# Tuning a nanobody against an XRE family regulator

The target, an XRE family transcriptional regulator from Paenibacillus mucilaginosus: MVGVKKAVIKKEVLLSEMKRKKVLSMKELASNTGISQSTLSLIMNGKRSPGSKVIGSMIAYFECSFERLFFYDTPLTKVNNK

The starting nanobody: QVQLVESGGGLVQAGGSLRLSCAASGRTDDINATGWFRQAPGKEREIVGAIIWILGETYYADSVRGRVTISRDYAQNTVYLQMNSLKPEDTAVYYCAASELLFLDLLPNEANYDYWGQGTQVTVSS

The two are predicted to dock like this:
């Protein structure tokens, strides 16, 4: 089994896309995407990886590609090699 | 609602240091930025600096650049203003303010802040 990849949001890009859409707060983003404000806070603080629901909602709302807003990180791979 | 309470003001000699605290309570998930402002007697209130919570980016007014640092304690919902090398010109009432806005370029404008503390006096003697 290859290491499990986790999506990470590109925070600077997210804020740029929000500004383009004139969404100026996380409260407004939560309302527009249907993602709870607490979930957004956990993701922004690095305490939770965005799941498929969050990714889909963001991509749909911003009308962008996955690669625009997200990348994959593999924080557990250090354990597998040895 | 959000409530903000400043503390840590007082009398300090020129060249000294002081740390102000801004404790937030209530609906703190609504806070995306915190700003520090000051108002000297007979002067307009002016920005000292601001921080965006999610990026940790900070802004400092030119008059204080290099002498102040803004930081956040997530566990305590508290923002700090560390001031060093204080001058008599820094004498003012210092206010913390919170904004739902996320963009650093909007934060020097006090009209963009939704919640304000009551202020704490800082007096710098020569």
């Amino acid at each position: 089994m290859v290491g499990v990849k986790k999506a990470v949001i590109k925070k600077e890009v997210l804020l740029s896309e929000m500004k383009r859409k004139k969404v100026l707060s996380m409260k407004e983003l939560a309302s527009n995407t249907g993602i709870s404000q607490s979930t957004l806070s956990l993701i922004m603080n690095g305490k939770r990886s965005p799941g498929s629901k969050v990714i889909g909602s963001m991509i749909a709302y911003f009308e962008c590609s996955f690669e625009r807003l997200f990348f994959y990180d593999t924080p557990l791979t250090k354990v597998n090699n040895k | 609602q959000v409530q903000l309470v400043e503390s840590g003001g007082g009398l300090v000699q020129a060249g000294g240091s002081l740390r102000l605290s801004c404790a937030a309570s209530g609906r703190t998930d609504d806070i995306n930025a915190t700003g520090w402002f000051r108002q000297a007697p007979g002067k307009e209130r002016e920005i000292v600096g601001a921080i965006i919570w999610i990026l940790g980016e900070t802004y400092y007014a030119d008059s204080v650049r290099g002498r102040v640092t803004i930081s956040r304690d997530y566990a305590q919902n508290t923002v700090y203003l560390q001031m060093n090398s204080l001058k008599p010109e820094d004498t003012a009432v210092y206010y913390c303010a919170a904004s739902e806005l996320l963009f650093l370029d909007l934060l020097p404008n006090e009209a963009n802040y939704d919640y304000w503390g009551q202020g704490t006096q800082v007096t710098v003697s020569s």

The site on the target is mostly helical, with a loop at Val23, Leu24 and Ser25. Nanobody CDR3 residues Leu101, Leu102 and Phe103 cover a hydrophobic patch made of the target's Leu15, Met18, Leu24 and Met26, while Asp105 pairs with target Lys19. In CDR2, Ile54 meets target Met44, and Leu55 lies against target Lys11, Glu12 and Leu15. In CDR1, Asp29 makes a backbone hydrogen bond to target Gln37.

All structures and binding changes here come from computer prediction, not from experiments. Each design makes substitutions in the best nanobody so far, called the reference. Numbering is sequential along each chain, not by an antibody scheme.

## The hydrophobic patch and its surroundings

Problem: What does Asp29→Ile/Asn32→Leu/Leu102→Phe do to the starting nanobody?

Solution: It is predicted to be strongly deleterious. The complex can no longer be modelled with confidence. Leu102 normally rests on target Leu15, Met18, Ser25 and Met26, where a rigid ring may fit poorly. CDR1 also trades polar side chains for greasy ones, so the cause is uncertain.

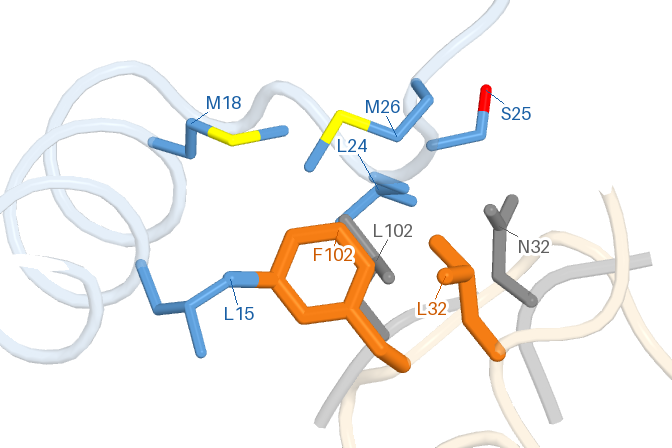
Leu102→Phe/Asn32→Leu near target Leu15, Met18, Leu24 and Met26, with old side chains gray, new ones orange and target residues blue. Each close-up shows one of several predicted models, with close polar atoms joined by dashes; the description keeps to bonds found in a majority of the models.

Problem: How does Leu102→Ile/Phe103→Ser fare?

Solution: Predicted affinity is far lower, and no reliable binding mode emerges. Phe103 covers target Leu15, Lys19 and Leu24, a surface that small, polar serine would probably leave exposed. The altered branching at 102 may also contribute.

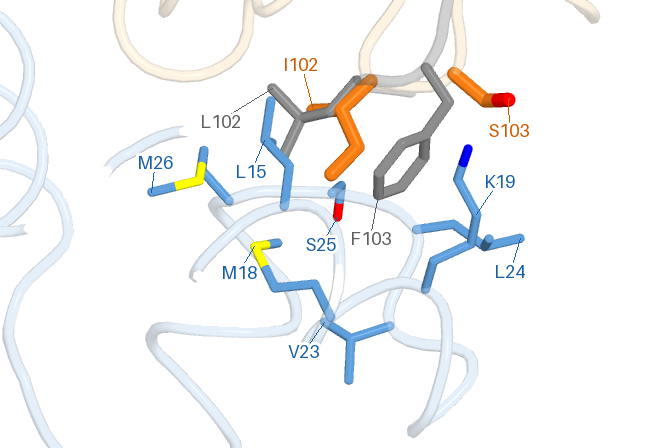
Leu102→Ile/Phe103→Ser beside target Leu15, Met18, Lys19 and Leu24.

Problem: What follows from Asn32→Ile/Ile54→Lys?

Solution: This design comes out behind in the prediction. Its placement on the target is uncertain. In the reference, Asn32 only grazes target Ser25 and Met26, while Ile54 leans on Met44. Putting a charge against that methionine is a plausible cost, though it is not tested alone.

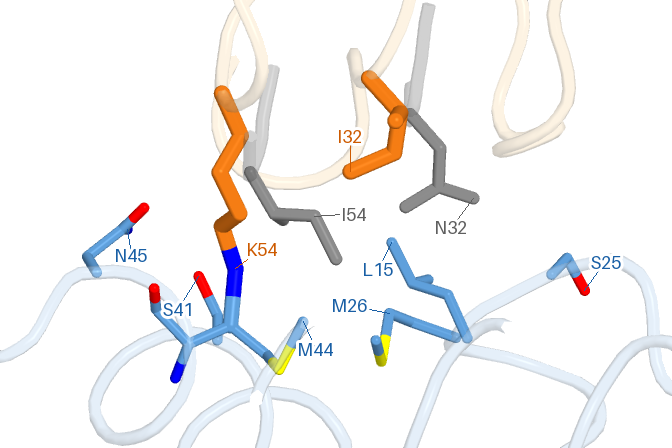
Ile54→Lys/Asn32→Ile near target Ser25, Met26 and Met44.

## Around the target's Lys19

Problem: What happens with Ile52→Thr/Asp105→Glu?

Solution: The pair is expected to enhance affinity greatly, and it becomes the reference. Glu105 keeps the salt bridge to target Lys19, and neither residue at 52 contacts the target steadily. Elsewhere, nanobody Asp29 gains a hydrogen bond and packing with target Ser41, and nanobody Tyr74 reaches target Asn45. The longer acid may let the nanobody settle differently, or Thr52 may act indirectly on CDR2.

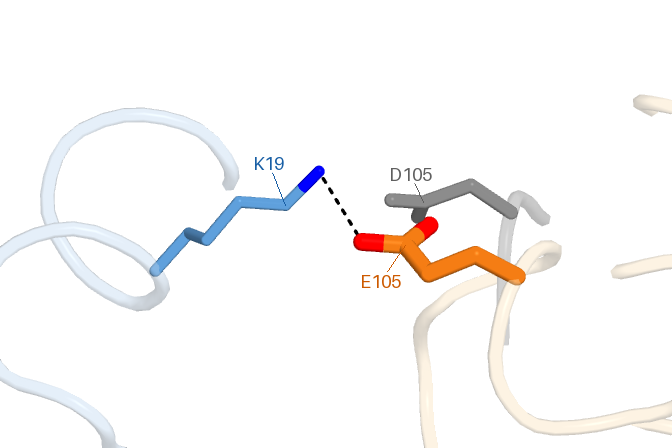
Asp105→Glu opposite target Lys19.

Problem: Where does Asp30→Ser/Phe103→Trp leave the prediction?

Solution: It falls far behind the reference. Trp103 still contacts target Lys19 and Leu24, but exchanges Leu15 for Met18. Ser30 loses the hydrogen bond to target Gln37, and nanobody Asp29 loses its hold on Gln37 and Ser41. The bulkier ring may shift the whole nanobody, or the CDR1 change may loosen that edge directly.

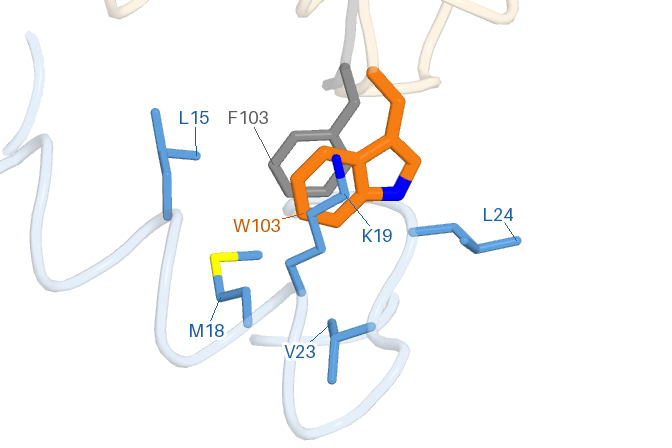
Phe103→Trp among target Leu15, Met18, Lys19 and Leu24.

Problem: What is the effect of Ile54→Met/Glu100→Asp/Glu105→Gly?

Solution: A large drop in affinity is predicted. Gly105 cannot pair with target Lys19, and the shorter Asp100 rests on target Ser25 instead of forming a salt bridge with Lys27. Met54 keeps target Lys11, Leu15 and Met44 but loses Met26. Giving up the charge pairs is a likely cause, although the packing loss may matter too.

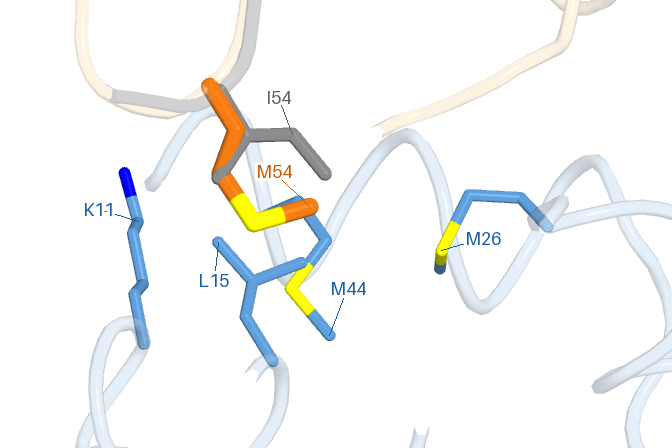
Ile54→Met with target Lys11, Leu15, Met26 and Met44.

## The loops that surround Leu15

Problem: How does CDR2 respond to Ile54→Leu/Leu55→Thr?

Solution: The change is expected to reduce affinity. Leu54 holds target Leu15 and Met44 but lets go of Lys11 and Met26, and the shorter Thr55 only brushes target Glu12 and Leu15. Nanobody Asn32 and Tyr74 also lose contacts. This surface seems to reward shape and reach as well as hydrophobicity.

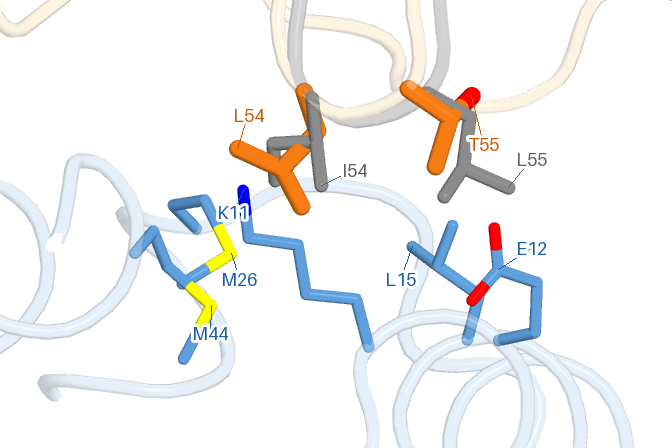
Ile54→Leu/Leu55→Thr facing target Lys11, Glu12, Leu15, Met26 and Met44.

Problem: What about Asp29→Ser/Asp30→Asn/Phe103→Met?

Solution: Together they are predicted to be highly deleterious. Asn30 preserves the hydrogen bond to target Gln37, but Ser29 makes only faint contact with Gln37 and Ser41. Met103 lies on target Met18 and Lys19, leaving Leu15 and Leu24. A flexible chain may be a poor stand-in for a flat ring, though the CDR1 losses cloud that reading.

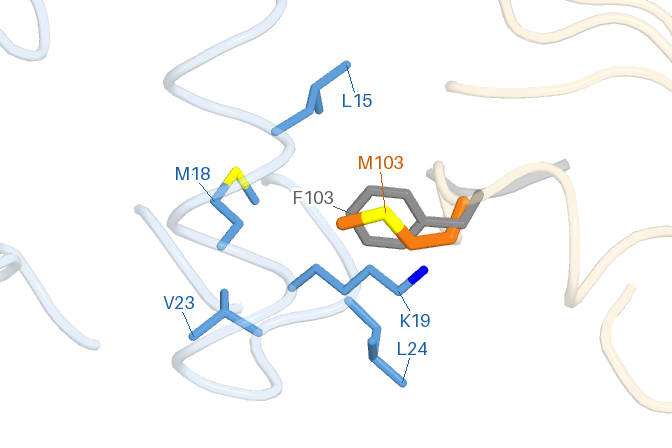
Phe103→Met near target Leu15, Met18, Lys19 and Leu24.

Problem: What does Leu102→Val/Phe103→Tyr/Pro108→Leu do in CDR3?

Solution: Predicted affinity is higher, so this design becomes the reference. Val102 gives up target Leu15 and Met18 but keeps the backbone hydrogen bond with Leu24. Tyr103 also leaves Leu15, while hydrogen bonding to the backbone of target Lys19 and Val23. Position 108 has no lasting target contact either way. Nanobody Asp30 gains a salt bridge to target Lys27, and Leu55 reaches target Lys11. The new polar contacts may help, but no substitution can be credited alone.

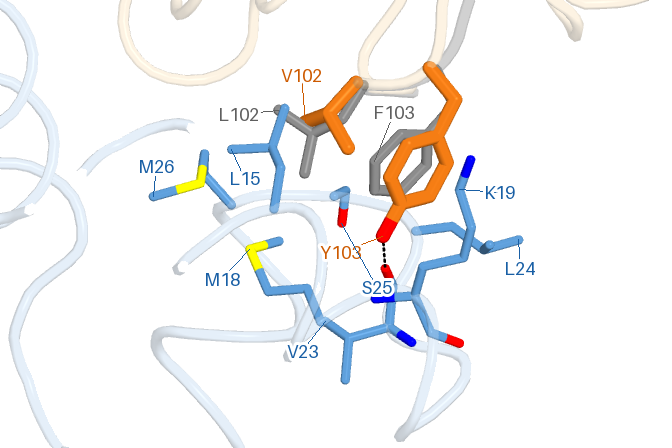
Leu102→Val/Phe103→Tyr beside target Leu15, Lys19, Val23 and Leu24.

## CDR1 at Gln37 and CDR2 at Glu12

Problem: How does Asp30→Trp/Leu55→Asn compare?

Solution: It comes out behind in the prediction. Trp30 forfeits the salt bridge to target Lys27 and the hydrogen bond to Gln37, and nanobody Asp29 slips off target Ser41. Asn55 loses target Lys11 but hydrogen bonds to Glu12 and still rests on Leu15. That new bond apparently cannot offset the losses.

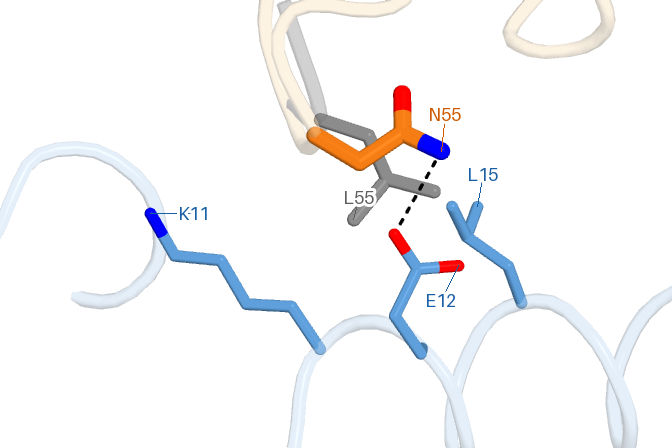
Leu55→Asn facing target Lys11, Glu12 and Leu15.

Problem: And Asp30→Leu/Leu55→Gly?

Solution: This pair is expected to reduce affinity sharply. Leu30 loses the same polar contacts as tryptophan, and nanobody Asp29 again leaves target Ser41. Gly55 retains just a trace of contact with target Leu15. Since the CDR1 losses match those of the previous design, the steeper fall suggests that a side chain at 55 matters.

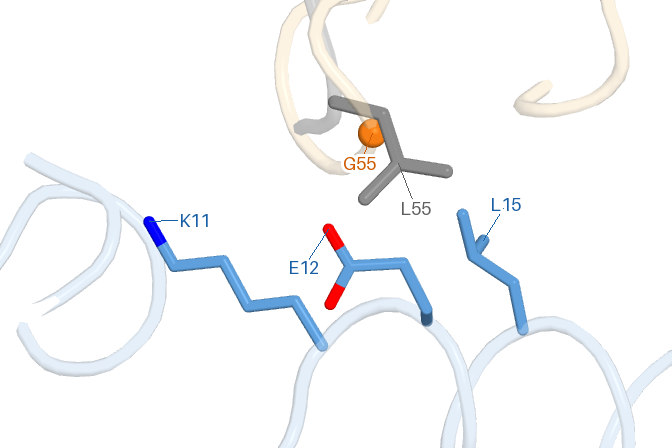
Leu55→Gly near target Lys11, Glu12 and Leu15.

Problem: What comes of Asp29→Thr/Ile54→Glu/Val102→Arg?

Solution: Predicted affinity is much lower. The model finds no convincing arrangement of the complex. In the reference, Ile54 and Val102 both touch target Met26 within a largely nonpolar surface, where charged groups would probably be costly to bury. Thr29 also removes the acid beside target Ser41.

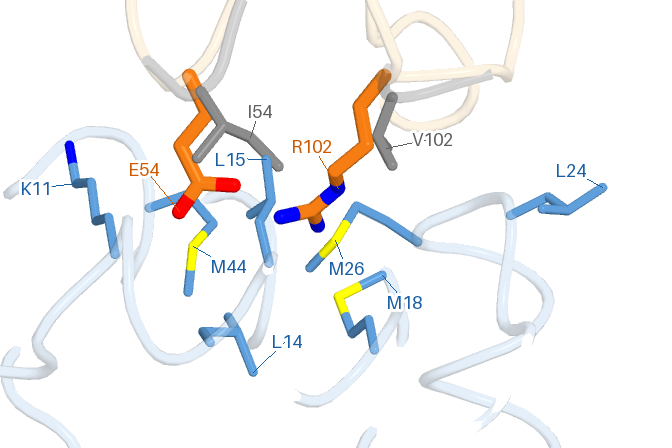
Val102→Arg/Ile54→Glu, laid onto the reference pose, near target Leu15, Leu24, Met26 and Met44.

Problem: What does Asp29→Glu/Asp30→Pro change?

Solution: It is predicted to be neutral, and the reference stays. Glu29 rests on target Ser41 and Pro30 on target Gln37, but their hydrogen bonds are gone, as are the salt bridges from nanobody positions 30 and 100 to target Lys27. The contacts do not explain this tolerance. It does suggest that those bonds are not indispensable.

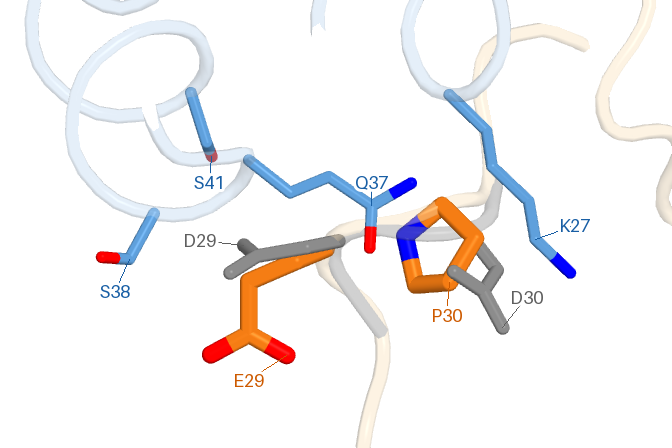
Asp29→Glu/Asp30→Pro near target Lys27, Gln37 and Ser41.

## Beside the target's Leu24 and Met26

Problem: What is the result of Asn32→Asp/Val102→Gly?

Solution: The design lands far behind in the prediction, without a dependable pose. Glycine removes the side chain that sits on target Leu24, Ser25 and Met26, and may make CDR3 floppier where its backbone bonds to Leu24. Asp32 also brings a charge next to Met26.

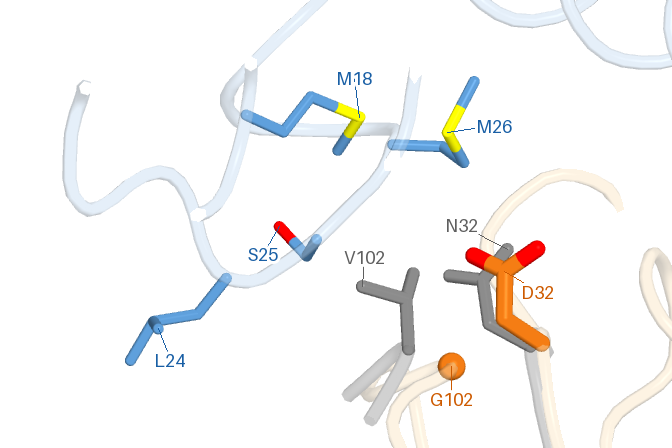
Val102→Gly/Asn32→Asp, laid onto the reference pose, near target Leu24, Ser25 and Met26.

Problem: How does Asn32→Gly/Tyr103→Phe fare?

Solution: It is predicted to be beneficial and becomes the reference. Phe103 sheds tyrosine's hydrogen bonds but spreads across target Leu15, Met18, Lys19 and Leu24, and nanobody Leu106 joins it on Leu24. Gly32 and Val102 lose contact with target Met26, and the salt bridge from Asp30 to target Lys27 disappears. Broader nonpolar packing may outweigh these losses, though Gly32 could also help by making room.

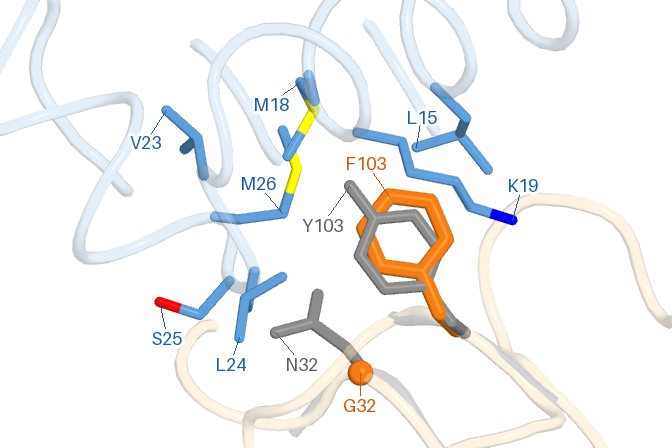
Tyr103→Phe/Asn32→Gly with target Leu15, Met18, Lys19, Leu24 and Met26.

Problem: What happens with Asp29→Tyr/Asp30→Ala/Val102→Tyr?

Solution: Predicted affinity is far lower. Tyr29 lies on target Gln37 and Ser38, and neither it nor Ala30 keeps the earlier hydrogen bonds. Tyr102 holds the backbone bond to target Leu24 and adds contact with Met26, but nanobody Ile54, Leu55 and Phe103 each lose packing. The large ring may be pushing its neighbours off the target.

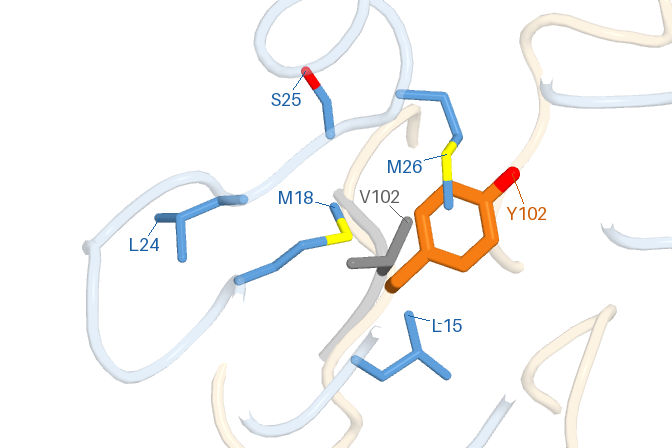
Val102→Tyr among target Leu15, Met18, Leu24 and Met26.

## What the target wants

The best design overall carries Asn32→Gly/Ile52→Thr/Leu102→Val/Asp105→Glu/Pro108→Leu. Its interface is modelled with confidence, and it comes out far ahead of the start in the prediction.

Its sequence: QVQLVESGGGLVQAGGSLRLSCAASGRTDDIGATGWFRQAPGKEREIVGAITWILGETYYADSVRGRVTISRDYAQNTVYLQMNSLKPEDTAVYYCAASELVFLELLLNEANYDYWGQGTQVTVSS

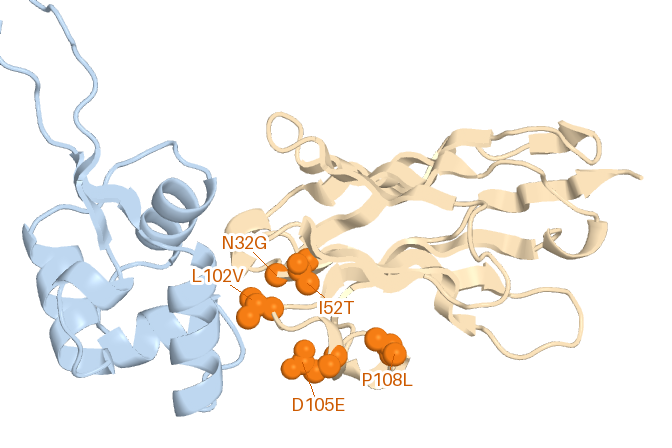
The final complex, with the target pale blue, the nanobody pale orange and side chains that differ from the start as orange spheres.

The predictions favor a closely fitted hydrophobic centre. In CDR3, that means phenylalanine at 103, with tyrosine also workable, and a compact aliphatic residue such as valine at 102, its backbone bonded to target Leu24. Nanobody Leu101 and Leu106 add cover on that same leucine. In CDR2, Ile54 and Leu55 supply the nonpolar reach across target Lys11, Leu15, Met26 and Met44.

At the rim, the predictions favor an acid at 105, glutamate in the best design, facing target Lys19. Aspartates at 29 and 30 suit the target's polar Gln37 and Ser41, although glutamate and proline together do about as well.

They disfavor charges at 54 or 102, rings or glycine at 102, short side chains at 55, and serine, methionine or tryptophan at 103. Every substitution was made alongside others, so these preferences are inferences from combinations.